The target is the bacterial ribonuclease VapC.

Target sequence: MSWLLDTNVLSEPHQRTPNRKVMDWLDAQPEAEMFVCAITLGELQSGAARLPEGPKRRRLLNWLNNDLRQRFAGRILPVDERVSLAWGNLLAANWRQPLPTVDSLIAATALAHGLTLATRNTQDMARTGASLFNPWEE

Starting nanobody, numbered sequentially along its chain: EVQLVESGGGLVQTGDSLRLSCAASGSDLSRSIMAWFRQAPGKQRELVARVYSDGSTKYADFAKVRFTISRDTAKQTVYLQMSSLRPEDTAVYYCAVEKSLLTYWGQGTQVTVSS

Binding has not been measured: every structure and outcome here is a computer prediction.

## Variant 1

Problem: The starting nanobody is the first working design. Its I33 rests on target E31, Y52 grazes A32, K99 forms a salt bridge with D27, and L102 lies against P13 while its backbone hydrogen-bonds to R71. Can I33->M/Y52->H/K99->E/L102->V be regarded as beneficial for engaging the target?

Solution: No, it is predicted to be strongly detrimental. No reliable complex emerges. Repulsion between binder E99 and target D27 is one plausible cause.

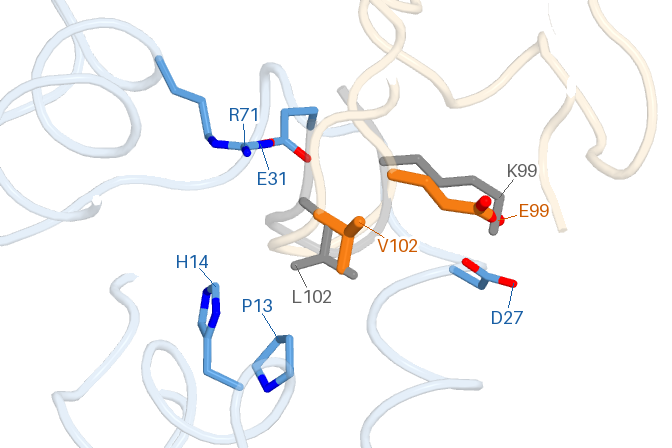
L102->V/K99->E overlaid on the earlier pose, with old side chains gray, new ones orange, and target P13, D27 and R71 blue. Dashes in these pictures mark polar contacts in a single prediction; the discussion ignores those that don't recur across predictions.

## Variant 2

Problem: Binder K99 pairs with target D27, and L101 nestles among target L5, L10, P13, L26 and F72. Does the K99->Y/L101->V variant bind more tightly than the working design?

Solution: No, it is predicted to bind less tightly. Its placement is uncertain, but tyrosine cannot form a salt bridge, and valine may underfill the hydrophobic pocket.

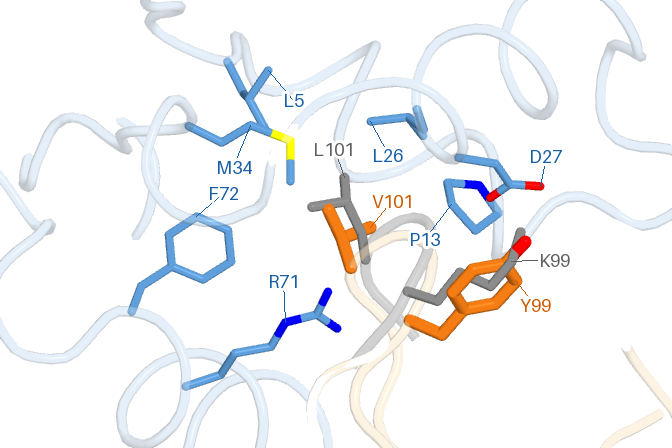
K99->Y/L101->V with target L5, L26, D27 and F72.

## Variant 3

Problem: Binder R31 lies along target A28, Q29 and P30, hydrogen-bonding to the backbones of A28 and E31. Binder I33 touches E31, T103 hydrogen-bonds to D67 and R71, and D54 has no stable contact. Evaluate R31->F/I33->Q/D54->N/T103->N against the working design.

Solution: It is predicted to outperform the working design, and replaces it. F31, Q33 and N103 keep most of their predecessors' contacts. Binder L47 gains contact with target Q70 and L101 with E31, although positions 31, 50 and 101 lose hydrogen bonds involving backbone atoms. A flat ring may suit the surface around P30, but no single mutation can be credited.

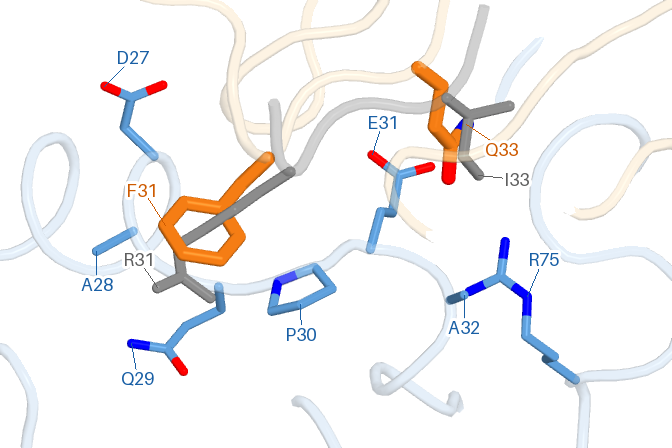
R31->F/I33->Q with target A28, Q29, P30 and E31.

## Variant 4

Problem: Binder S53 brushes target P30, while S100 lightly contacts P13, M23, L26 and D27. Is S53->G/S100->R beneficial?

Solution: No, it is modelled as detrimental. R100 forms salt bridges with target D24 and D27, but G53 has no stable contact and binder F31 leaves the stretch from A28 to P30. Glycine may loosen CDR2 enough to outweigh the new charge pairs.

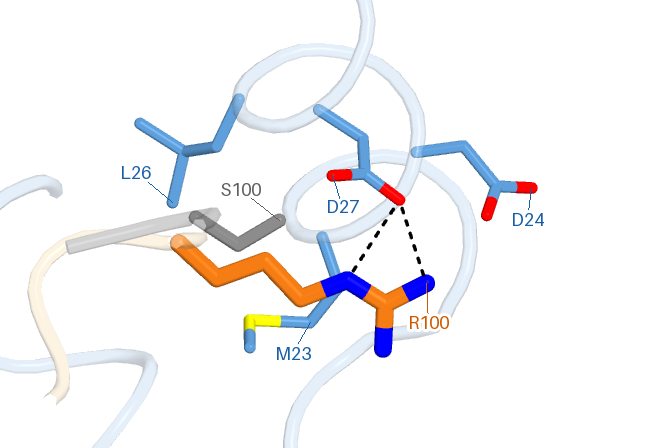
S100->R with target M23, D24 and D27.

## Variant 5

Problem: Binder Y52 rests on target A32, K58 skims Q70 and A73, E98 leans on R71, and N103 hydrogen-bonds to D67 and R71. Does Y52->N/K58->V/E98->H/N103->T give tighter binding?

Solution: No, predicted binding is weaker. H98 gains a hydrogen bond to target R71, but binder L102 and T103 lose theirs, and N52 and V58 make no lasting contact. These losses probably exceed the gains.

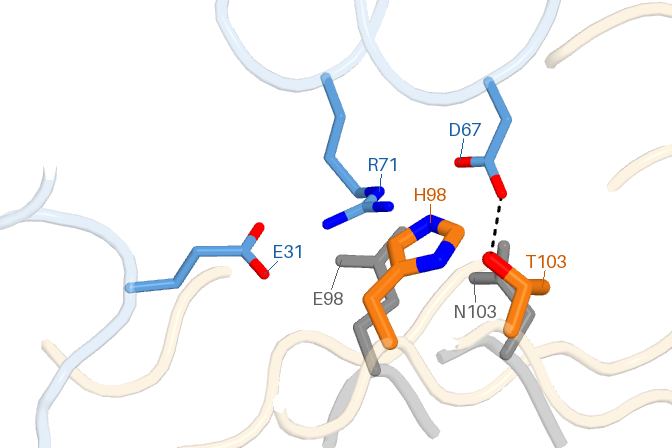
E98->H/N103->T with target E31, D67 and R71.

## Variant 6

Problem: Binder F31 covers target A28 to P30 and S53 grazes P30, while binder D28 and S32 have no stable partners. Evaluate D28->L/F31->Y/S32->F/S53->T.

Solution: It is expected to underperform the working design. Y31 and T53 lose touch with the target, and F32 only brushes target D27. The added bulk may shift CDR1 off its packing surface.

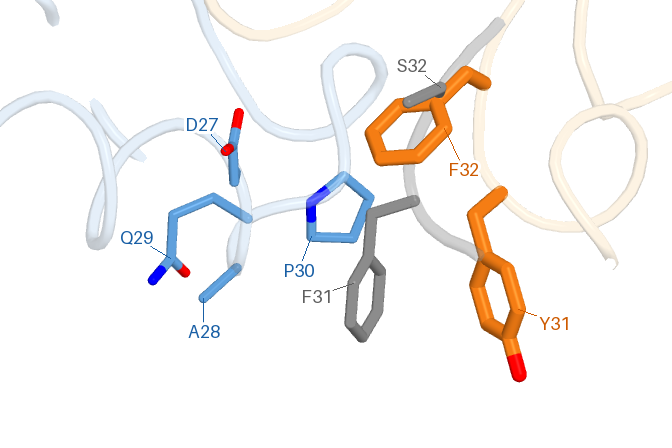
F31->Y/S32->F with target D27, A28, Q29 and P30.

## Variant 7

Problem: Binder S32 makes no lasting contact, and L102 sits against target P13, its backbone bonded to R71. Can S32->D/L102->F be regarded as beneficial?

Solution: No, the predicted effect is detrimental. F102 keeps those contacts and also reaches target H14, but binder F31 loses its packing. Either the larger ring or the new charge beside F31 could be responsible.

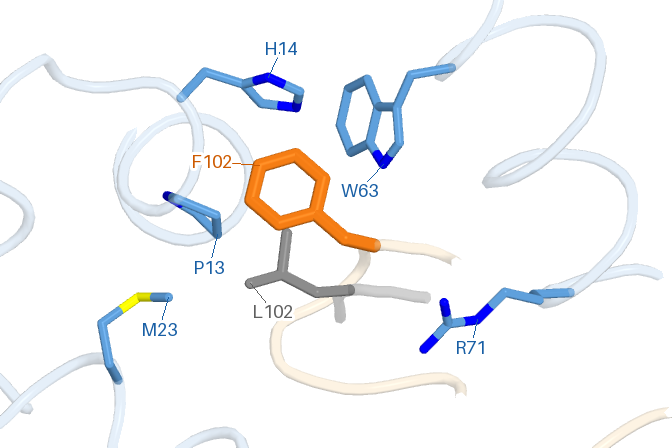
L102->F with target P13, H14 and R71.

## Variant 8

Problem: Binder L101 occupies the target's hydrophobic pocket, and N103 hydrogen-bonds to target D67 and R71. Does the L101->F/N103->S variant bind more tightly?

Solution: No, less tightly in the prediction. F101 reaches target V9, M34 and W63 while leaving E31, and S103 preserves the hydrogen bonds. These contacts do not explain the decline, so wider contact alone is an unreliable guide.

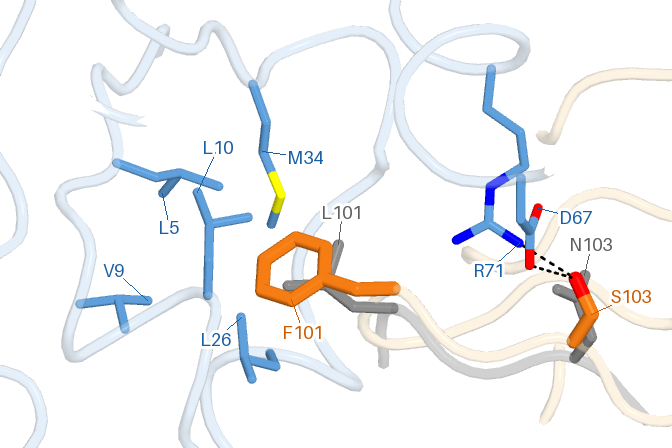
L101->F/N103->S with target V9, M34, D67 and R71.

## Variant 9

Problem: Binder S53 skims target P30, and L102 rests on P13. Evaluate how S53->N/L102->N affects the binder.

Solution: It is predicted to underperform by a wide margin. N53 settles against P30, but N102 retains only its backbone bond to target R71, and binder K99 loses its salt bridge. A polar amide is probably a poor substitute for leucine against a nonpolar proline ring.

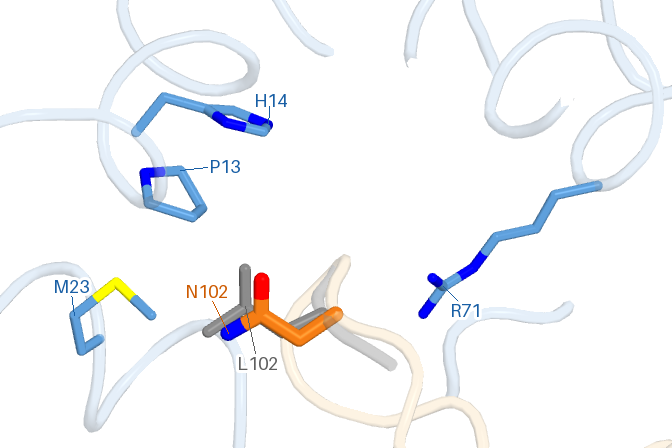
L102->N with target P13, H14 and R71.

## Variant 10

Problem: Binder K99 pairs with target D27, and L101 sits in the pocket lined by target L5, L26 and F72. Is K99->R/L101->F beneficial for engagement?

Solution: No, it is computed to be highly detrimental, with no dependable binding arrangement. The positive charge survives, so shape may be the issue: two larger side chains could crowd CDR3.

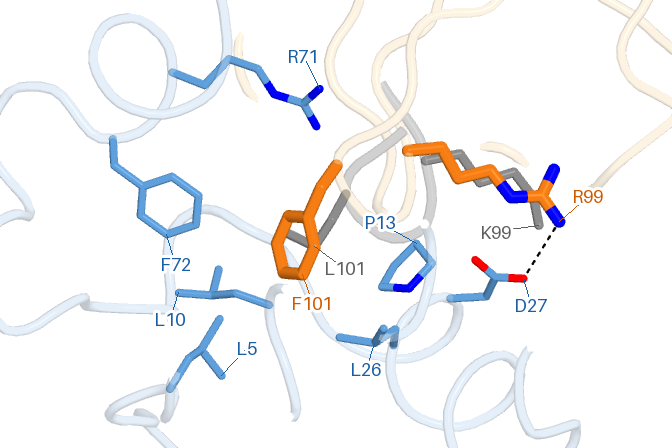
K99->R/L101->F with target L5, L26, D27 and F72.

## Variant 11

Problem: Binder Q33 lies against target E31, and S53 just reaches P30. Does the Q33->R/S53->Y variant bind more tightly?

Solution: No, it is predicted to bind far less tightly and cannot be placed reliably. Although arginine could in principle pair with E31, there may be too little room for either larger residue.

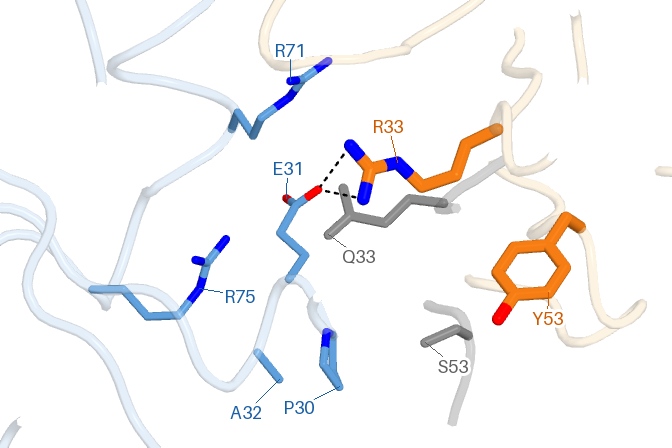
Q33->R/S53->Y with target P30, E31 and R75.

## Variant 12

Problem: Binder R50 hydrogen-bonds to target Q70, and S53 lightly touches P30. Evaluate R50->S/S53->W against the working design.

Solution: It is expected to underperform severely, and no trustworthy complex appears. Serine is probably too short to reach Q70, and tryptophan may crowd P30.

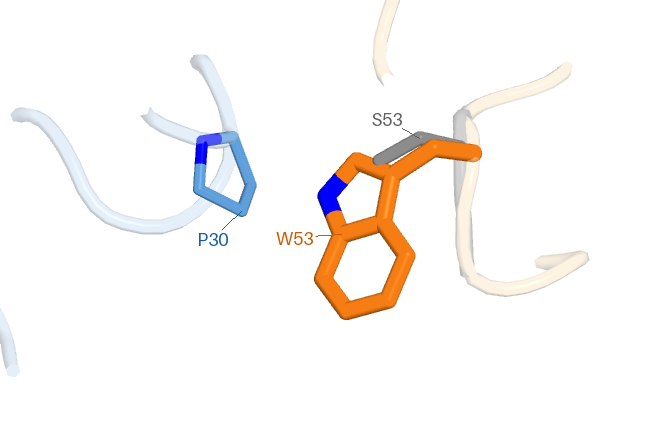
S53->W overlaid on the earlier pose, with target P30.

## Variant 13

Problem: Binder S53 borders target P30, and K99 forms its salt bridge with D27. Can S53->P/K99->A be regarded as beneficial?

Solution: No, it is predicted to be strongly detrimental. A99 only grazes target D27 and R71, and P53 has no stable contact. The missing salt bridge is a likely cause, though proline may also distort CDR2.

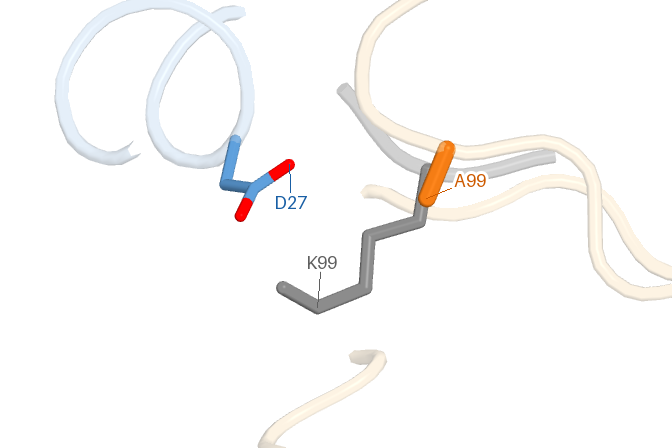
K99->A with target D27.

## Variant 14

Problem: Binder K99 pairs with target D27, while S100 brushes P13, M23, L26 and D27. Does K99->Q/S100->L tighten binding?

Solution: No, predicted binding is much weaker, and the geometry is unresolved. Neutral glutamine and nonpolar leucine offer the acidic D27 no countercharge, which may explain the loss.

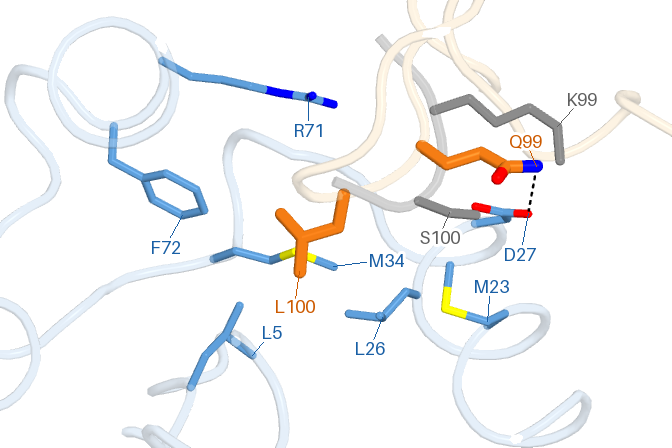
K99->Q/S100->L with target M23, L26 and D27.

## Variant 15

Problem: Binder D28 has no stable contact, and E98 leans on target R71. Evaluate how D28->G/E98->Q affects the binder.

Solution: It is predicted to outperform the working design, and both mutations carry forward. G28 just reaches target D27, and Q98 lightly touches E31 and R71. Binder L101 gains a backbone hydrogen bond to target E31. Removing two negative charges may ease the approach to a surface bearing D24, D27 and E31.

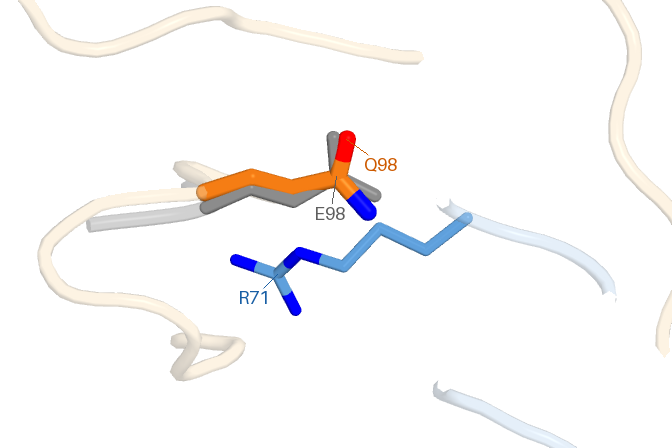
E98->Q with target R71.

## Variant 16

Problem: Binder K58 now hydrogen-bonds to the backbone of target A73, and S100 to D27. Is K58->E/S100->R beneficial for engaging the target?

Solution: Yes, it is predicted to be beneficial and becomes the working design. R100 lies against target M23 and forms salt bridges with D24 and D27, while E58 merely grazes Q70. Charge pairing probably helps. However, the same bridges appear in the weaker variant 4, so the accompanying mutation or the background evidently matters.

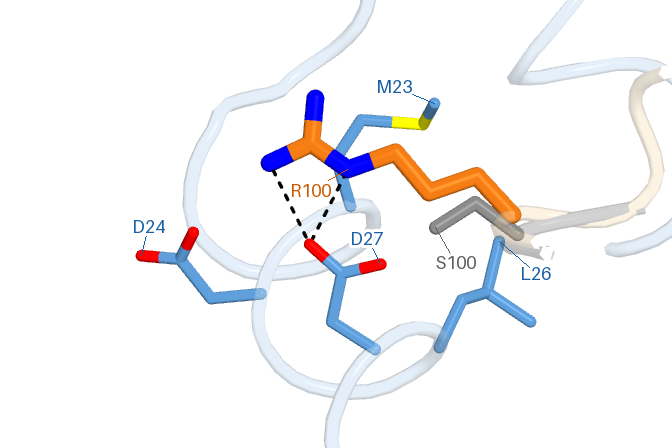
S100->R with target M23, D24, L26 and D27.

## What the predictions favor

Variant 16 is the best design overall, predicted to be far better than the start. It carries D28->G/R31->F/I33->Q/D54->N/K58->E/E98->Q/S100->R/T103->N.

Final sequence: EVQLVESGGGLVQTGDSLRLSCAASGSGLSFSQMAWFRQAPGKQRELVARVYSNGSTEYADFAKVRFTISRDTAKQTVYLQMSSLRPEDTAVYYCAVQKRLLNYWGQGTQVTVSS

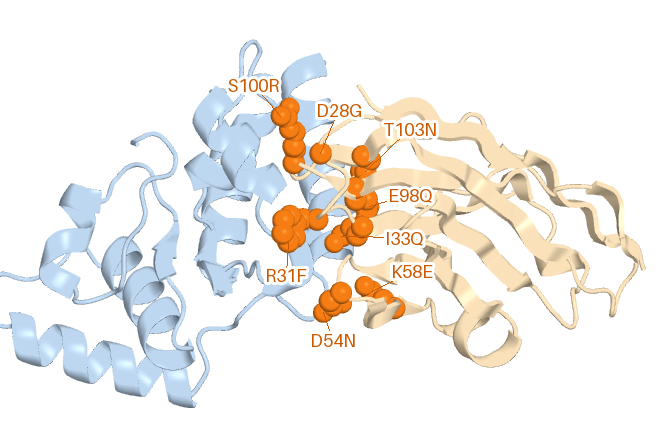
The final complex, with the target pale blue, the binder pale orange, and side chains that differ from the start as orange spheres.

Every variant combines mutations, so preferences at single positions are inferences. The binder's CDR3 carries most of the modelled interface. The predictions favor leucine at 101 for the target's hydrophobic pocket and at 102 for target P13. They favor positive K99 and R100 facing the acidic helix that bears D24 and D27, neutral Q98 beside target R71, and polar N103 bonding to D67 and R71.

Around this core, binder F31 covers target A28 to P30, Q33 bonds to E31, Y52 rests on A32, and L47 meets Q70. The predictions argue against replacing K99, resizing either CDR3 leucine, making position 102 polar, or dislodging F31. They also favor keeping binder S53, since every variant that changes it fares worse.